The target is the HSR domain of mouse Sp100-rs. Its binding site is a mostly helical surface, bordered by a loop near the N terminus.

Target sequence: GSPRMSTEQENTEMHLIECMLKHFKIQKVAISNAIRSTFPFLESLRDREFITGKMYEDLLDSCRSLVPVDKVIYRALEELEKKFDMTVLCKLFNEVNMEKYPDLNLLRRSFECGAK

Starting nanobody: EVQLVESGGGVVQPGGSLRLSCAASGFTIDDSTMHWVRQAPGKGPEWVSSIIVLFSIPLYADSVKGRFTISRDNSKNTLYLQMNSLRPEDTALYYCARTDSGSLFPSLRDTLDPYSSQGTLVTVSS

A model of the two together, with the target as the first chain:
């Protein structure tokens, strides 16, 4: 049959995810400052079910009520933190976001360095 | 259709080196966490190394740390395992695999993708 993931592999991957989560928590303000517009960040999170449709609408309503974009983004990042795994980072640093939000480049590098 | 084709195995003396290749088709190799697994005669599968999606972070089993290096070349859609300072206990069928999901969190319960090919045989003997 197909090979199974070993306990050693699972423990090693768990430790990496824990390190990435710690770094994500530290960097939430910096990430929110790098994402200077809601589109396409919030829409892609909703479309991929990282946030609910209701939360998406609440976040947009905050923007319409003149809550600063960085604070709206920070709220979205708090939700991502609650269900954090590597897919969160994959979505955050995908090609679309990296092109739209170039300040994410230094932040992505900080995750690479912090993983060691 | 997803396919993984291993090559580069052979017979080598202890202390020697080999580089294994794993050519992927049907998916883009940098979109998944990729693994090397080996199976020695009469033993179950043993995880060797992984390269983590997104950041290309290499992970190694303790038995191979410092001797093996995992890498990938996205332009050739190929995964590599450079094996140095080979020992008789490294004798095994080596195959590559990918995680079925794009997330490491489910990997605590994942079964590796069954599309690993026939593998490539490494024999380390004097």
């Amino acid at each position: 049959g197909s090979p199974r993931m070993s306990t050693e592999q699972e423990n090693t991957e768990m430790h990496l995810i824990e390190c990435m989560l710690k770094h994500f928590k530290i960097q939430k303000v910096a990430i929110s400052n790098a994402i200077r517009s809601t589109f396409p960040f919030l829409e892609s999170l909703r479309d991929r079910e990282f946030i609910t449709g209701k939360m998406y609408e609440d976040l947009l309503d905050s923007c319409r009520s003149l809550v600063p974009v960085d604070k709206v983004i920070y709220r979205a990042l708090e939700e991502l933190e609650k269900k954090f795994d590597m897919t969160v980072l994959c979505k955050l640093f995908n090609e679309v976001n990296m092109e739209k939000y170039p300040d994410l480049n230094l932040l992505r590098r900080s995750f690479e360095c912090g993983a060691k | 259709e997803v396919q993984l084709v291993e090559s580069g195995g052979g017979v080598v003396q202890p202390g020697g080196s080999l580089r294994l290749s794993c050519a992927a088709s049907g998916f883009t190799i940098d979109d998944s966490t990729m693994h090397w697994v080996r199976q020695a005669p009469g033993k179950g599968p043993e995880w060797v190394s992984s390269i983590i999606v997104l950041f290309s972070i290499p992970l190694y089993a303790d038995s191979v740390k410092g001797r093996f290096t995992i890498s990938r070349d996205n332009s050739k859609n190929t995964l590599y395992l450079q094996m140095n300072s080979l020992r008789p206990e490294d004798t095994a069928l080596y195959y590559c695999a990918r995680t079925d999901s794009g997330s490491l969190f489910p990997s605590l319960r994942d079964t590796l993708d069954p599309y690993s090919s026939q593998g490539t045989l490494v024999t380390v003997s004097s």

Every structure and outcome here is predicted, and none rests on a binding measurement. Residues are numbered sequentially along each chain, without antibody numbering.

The starting binder rests L54 and F55 on a hydrophobic patch around target L89 and F93. Binder I52 and I57 cover target L16, while binder W47 meets target E8 and Q9. Each design is compared with the current lead, initially this nanobody.

## Design 1

Problem: After T28S/F105R/P106V, how well does the nanobody bind?

Solution: About as well as before, by prediction. Binder F105 only grazes target I17, and none of the new residues makes a lasting contact, so little is lost or gained. The starting design remains the current lead.

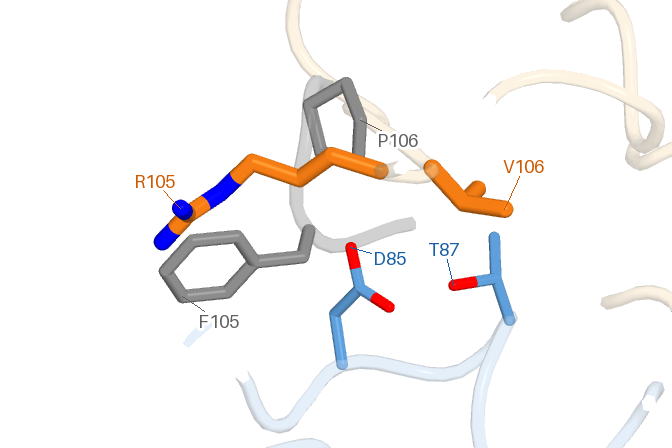
F105R/P106V with target D85 and T87; close-ups show old side chains in gray, new ones in orange and target residues in blue. Each close-up shows one of several predicted models, with close polar atoms joined by dashes; the discussion ignores those that don't recur across predictions.

## Design 2

Problem: Would S50Y/L104M tighten or loosen the grip on the target?

Solution: It is predicted to loosen it greatly. Beforehand, binder S50 brushes target Q9 and E13, and binder L104 lies against target I17 and M86. The variant cannot be placed reliably, so contacts cannot explain the loss.

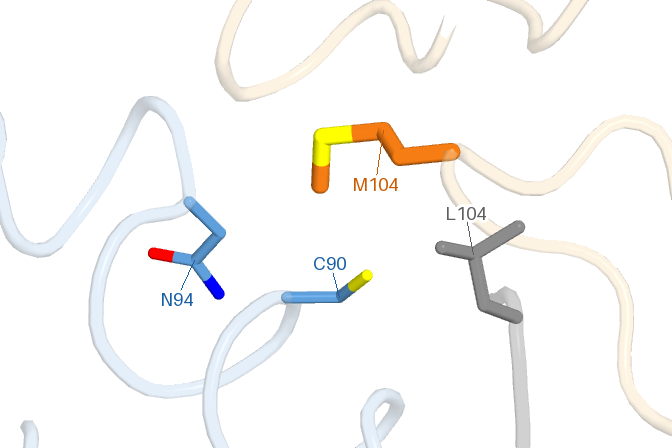
L104M with target C90 and N94.

## Design 3

Problem: Does F105R/S107D/R109E make this a weaker binder?

Solution: No, the prediction is stronger binding. Where phenylalanine skims target I17, binder R105 forms a salt bridge with target E10, and the pose shifts. Binder positions 107 and 109 hold no steady contact before or after. Charge pairing plausibly helps, though no swap is isolated. This becomes the current lead.

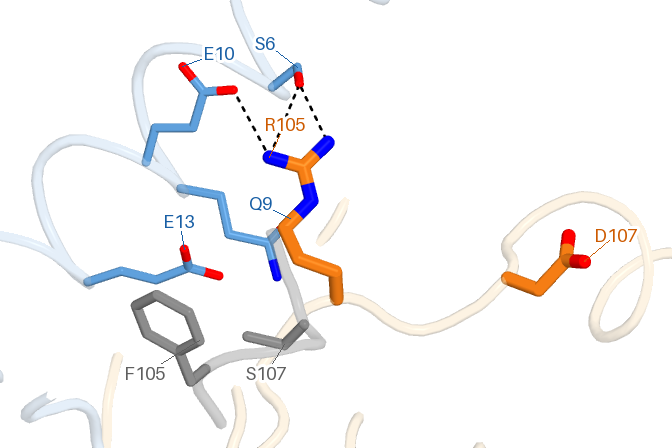
F105R/S107D with target S6, Q9, E10 and E13.

## Design 4

Problem: Is G102M/L104K/R105N a poorer binder than the current lead?

Solution: No, it is modelled as equivalent, and the current lead stays. In a shifted pose, binder M102 presses on target M86, while binder 104 leaves target Q9 and E13 for F50 and T87. Binder 105 trades its salt bridge for a hydrogen bond to target R48. The new contacts may offset those lost.

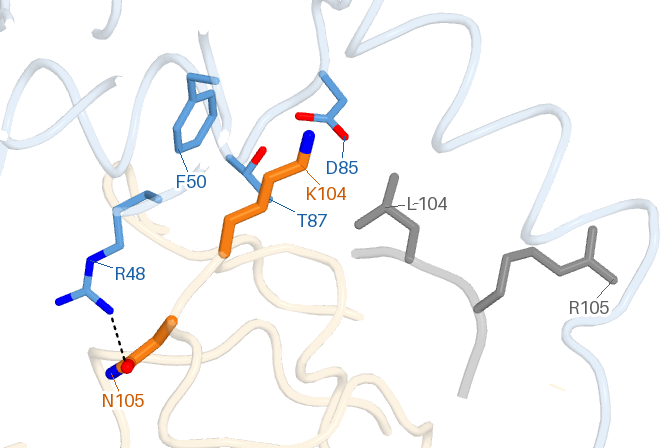
L104K/R105N with target R48, F50, D85 and T87.

## Design 5

Problem: How well does the nanobody bind after S56N/G102S/L104V?

Solution: Less well, by prediction. Light contacts become firmer: binder N56 hydrogen-bonds to target E112, and binder S102 meets target T87 and C90. However, binder 104 loses its backbone hydrogen bond to target Q9, and binder I52 and L54 leave target M86 and F93, respectively. These losses may outweigh the gains.

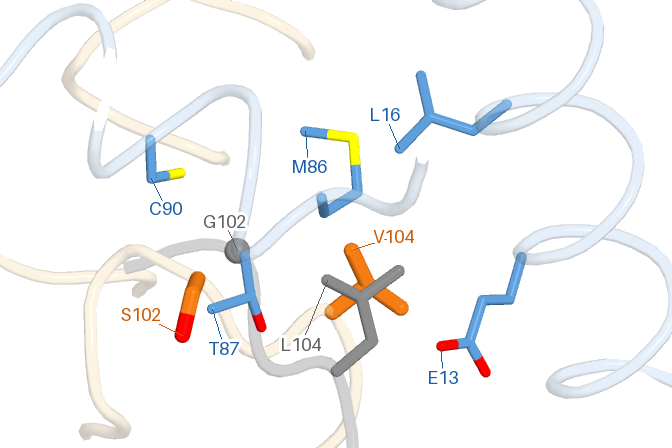
L104V/G102S with target E13, L16, M86, T87 and C90.

## Design 6

Problem: Would S56R/S101R/L104R tighten or loosen the grip?

Solution: The modelled grip is far looser. Binder R56 finds no lasting partner, and binder 104 moves from target Q9 and E13 to E49, F50 and D85. Binder 101 leaves target C90 and brings a positive charge near target R48. Repulsion may contribute, as may the shifted pose, which separates binder L54 from target R108.

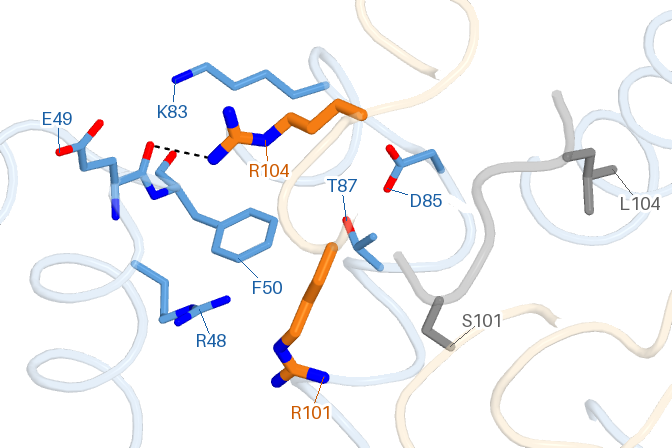
L104R/S101R with target R48, E49, F50, K83, D85 and T87.

## Design 7

Problem: Might S56N/G102S make this a weaker binder?

Solution: Yes, predicted binding is weaker. Both positions advance from faint contact to hydrogen bonding, binder N56 with target E112 and binder S102 through a backbone bond with target T87. Binder I52 again leaves target M86, a possible cost. The pair falls short even without L104V.

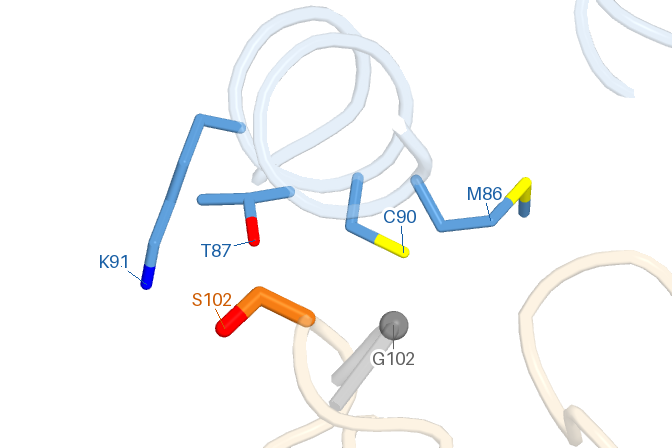
G102S with target M86, T87, C90 and K91.

## Design 8

Problem: Is G102S/P106V a poorer binder than the current lead?

Solution: Yes, it is computed to be poorer. Binder S102 only grazes target T87, and binder V106, like proline, only grazes target Q9. The pose shifts, parting binder I52 from target M86 and binder L54 from target F93. New contacts elsewhere apparently fail to compensate.

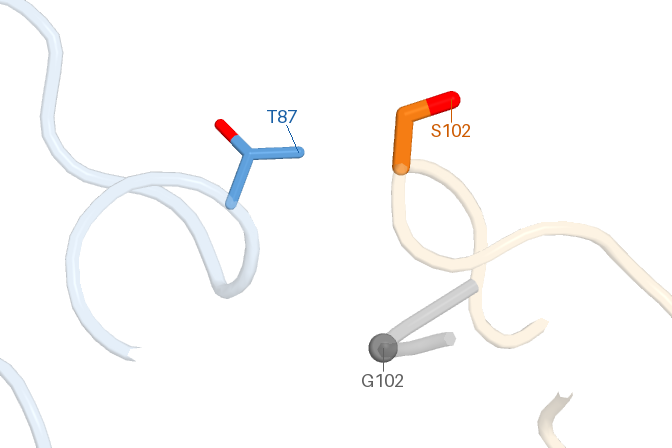
G102S with target T87.

## Design 9

Problem: After L54M/L104V, how well does the nanobody bind?

Solution: Slightly less well, in the prediction. Binder M54 preserves leucine's contacts with target C90, F93 and R108. Binder V104 keeps target Q9 and E13 and adds M86, which binder I52 loses. Such conservative hydrophobic swaps fit a small effect, though its direction is unexplained.

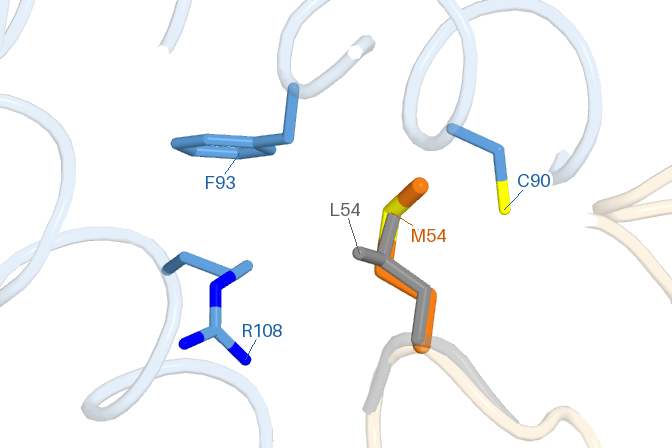
L54M with target C90, F93 and R108.

## Design 10

Problem: Would L54M/L104V/P106V tighten or loosen the grip?

Solution: It is expected to tighten it, and this becomes the current lead. Binder M54 keeps leucine's packing but lacks its backbone hydrogen bond to target R108, while binder V104 retains target Q9 and E13.

Only P106V separates this from design 9, so it makes the difference here, although designs 1 and 8 carry it without improving. Either residue merely brushes target Q9, so direct contact offers no explanation. Removing proline's ring may let the loop accommodate nearby binder V104.

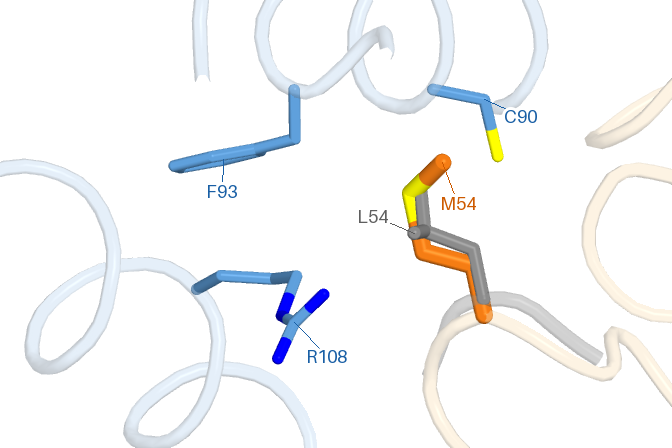
L54M with target C90, F93 and R108.

## Design 11

Problem: Does D100S/S103R/D113R weaken the binder?

Solution: No, predicted binding is about equal, and the current lead stays. Before and after, binder 100 and 113 lack stable target contacts, and binder 103 skims target T87. Their marginal role probably explains why so large a charge change is tolerated.

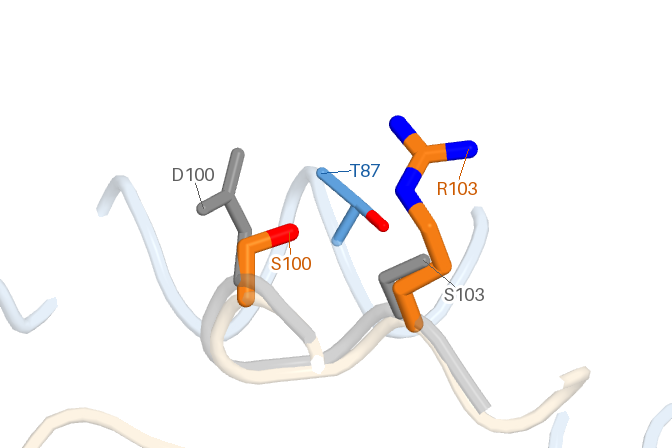
S103R/D100S with target T87.

## Design 12

Problem: Is I52L/M54F/S101I a poorer binder than the current lead?

Solution: Yes, far poorer by prediction. In the current lead, binder I52 touches target M86, while binder M54 and S101 share target C90. A rigid ring and a larger branched side chain might crowd that patch, but there is no dependable pose to confirm it.

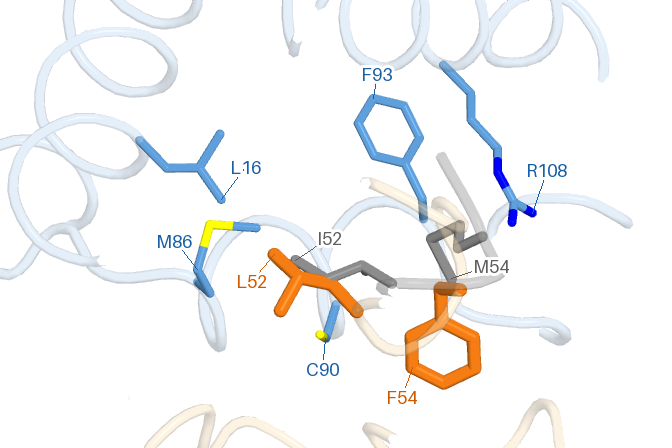
M54F/I52L with target L16, M86, C90, F93 and R108.

## Design 13

Problem: How well does the nanobody bind after I57F/S101V?

Solution: It is predicted to bind less well. Binder 57 extends its reach from target L16 to include M20, G114 and A115, and binder 101 adds target K91 to C90. Yet binder V104 loses its backbone hydrogen bond to target Q9, and binder I52 leaves target M86. The extra bulk may disturb the wider fit.

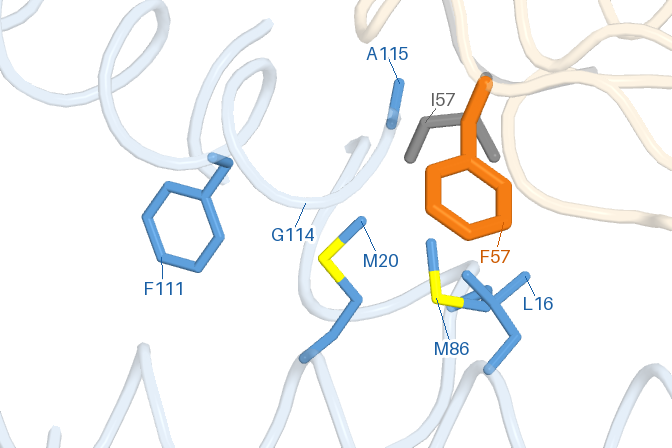
I57F with target L16, M20, M86, F111, G114 and A115.

## Design 14

Problem: Would F55K/I57M/S101L tighten or loosen the grip?

Solution: The predicted grip loosens sharply. Beforehand, binder F55 nestles among target M86, L89, C90, F93, R108 and F111, with binder I57 on target L16 and binder S101 on target C90. Charged lysine probably suits that largely hydrophobic pocket poorly, but three swaps and an uncertain pose leave the cause open.

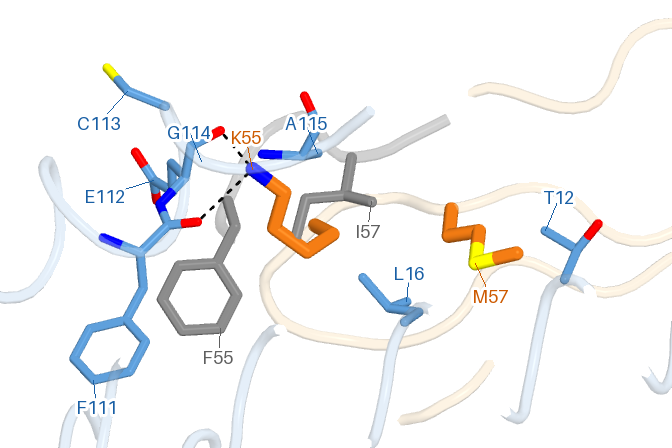
F55K/I57M with target T12, L16 and F111 through A115.

## Design 15

Problem: Might G102S/T111A make this a weaker binder?

Solution: No, it is modelled as stronger and becomes the current lead. Where glycine hardly reaches target M86, T87 and C90, binder S102 sits against all three and hydrogen-bonds to T87. Binder M54 regains its backbone bond to target R108, while binder 111 has no steady contact either way.

Serine's small polar side chain seems to suit this setting. Still, G102S also appears in three losing designs, and T111A may contribute indirectly.

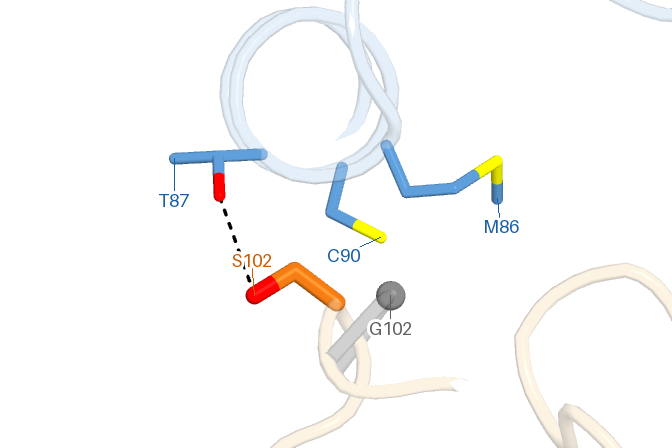
G102S with target M86, T87 and C90.

## Design 16

Problem: Is M54P/S101F/L108Q a poorer binder than the current lead?

Solution: Yes, computed binding is poorer. Binder 54 exchanges target F93 for L89, binder 101 moves from grazing target C90 to resting on T87, and binder 108 trades light contacts for target M5. The pose shifts and binder S102 loses its hydrogen bond to target T87, which may contribute to the decline.

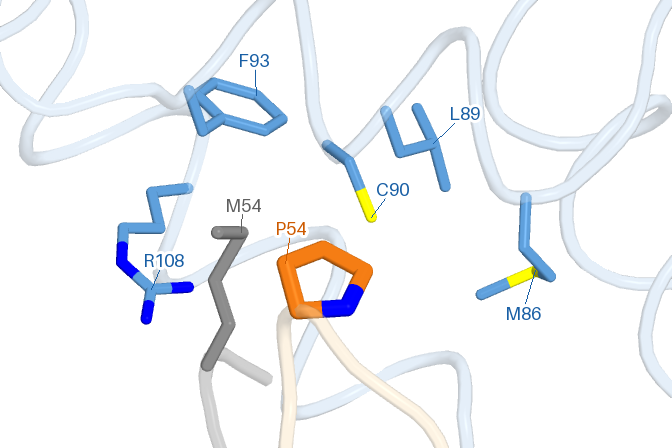
M54P with target M86, L89, C90, F93 and R108.

## Design 17

Problem: After V104Y/E109W, how well does the nanobody bind?

Solution: Far less well, by prediction. Binder Y104 trades target L16 for I17 and gains a backbone hydrogen bond to target Q9. Binder W109 adds target S2 but removes a negative charge beside target R4. Binder S102 loses target M86 and its hydrogen bond to T87, suggesting that the large rings unsettle the loop.

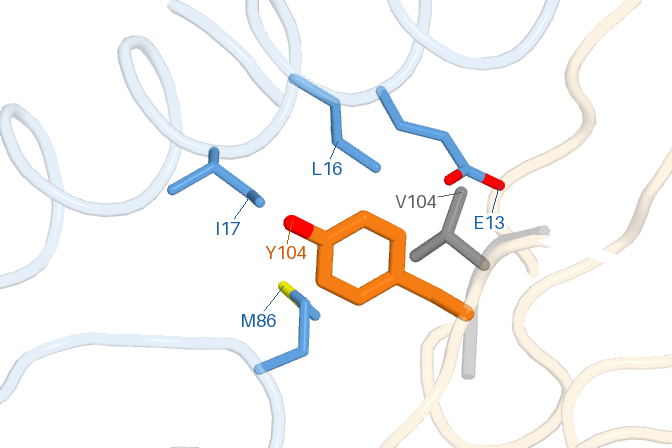
V104Y with target E13, L16, I17 and M86.

## What the target wants

The best overall is design 15, which carries L54M/G102S/L104V/F105R/P106V/S107D/R109E/T111A. It is predicted to bind far better than the start, with a confidently modelled interface.

Final sequence: EVQLVESGGGVVQPGGSLRLSCAASGFTIDDSTMHWVRQAPGKGPEWVSSIIVMFSIPLYADSVKGRFTISRDNSKNTLYLQMNSLRPEDTALYYCARTDSSSVRVDLEDALDPYSSQGTLVTVSS

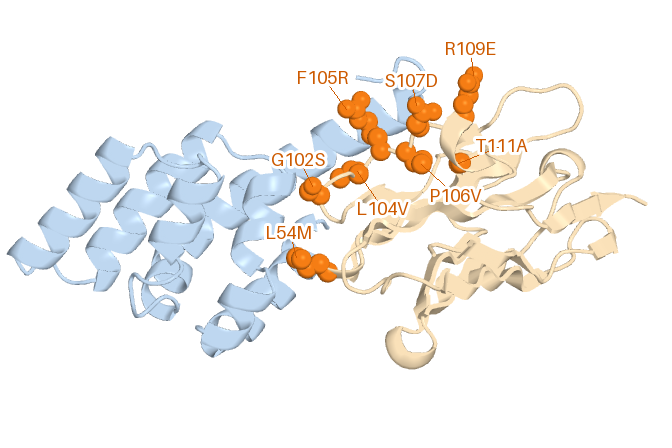
The final complex, with the target pale blue, the binder pale orange and side chains that differ from the start as orange spheres.

The predictions favor a hydrophobic core: binder F55 among target M86, L89, F93 and F111, methionine or leucine at binder 54 against target C90 and F93, and binder I57 over target L16, M20 and A115. Binder W47 and L59 extend the interface around target T12.

In the binder's long loop, they favor a combination of small polar S102 at target T87, compact V104 and V106 along the helix bearing target Q9 and E13, and positive R105 pairing with target E10 and E13. Acidic binder D107 and E109 lie against target R4.

They disfavor designs with lysine at binder 55, phenylalanine or proline at 54, arginine or tyrosine at 104, or larger replacements for serine at 101, though each is tested only alongside other swaps. Added bulk is best avoided when its new contacts come at the expense of the existing fit.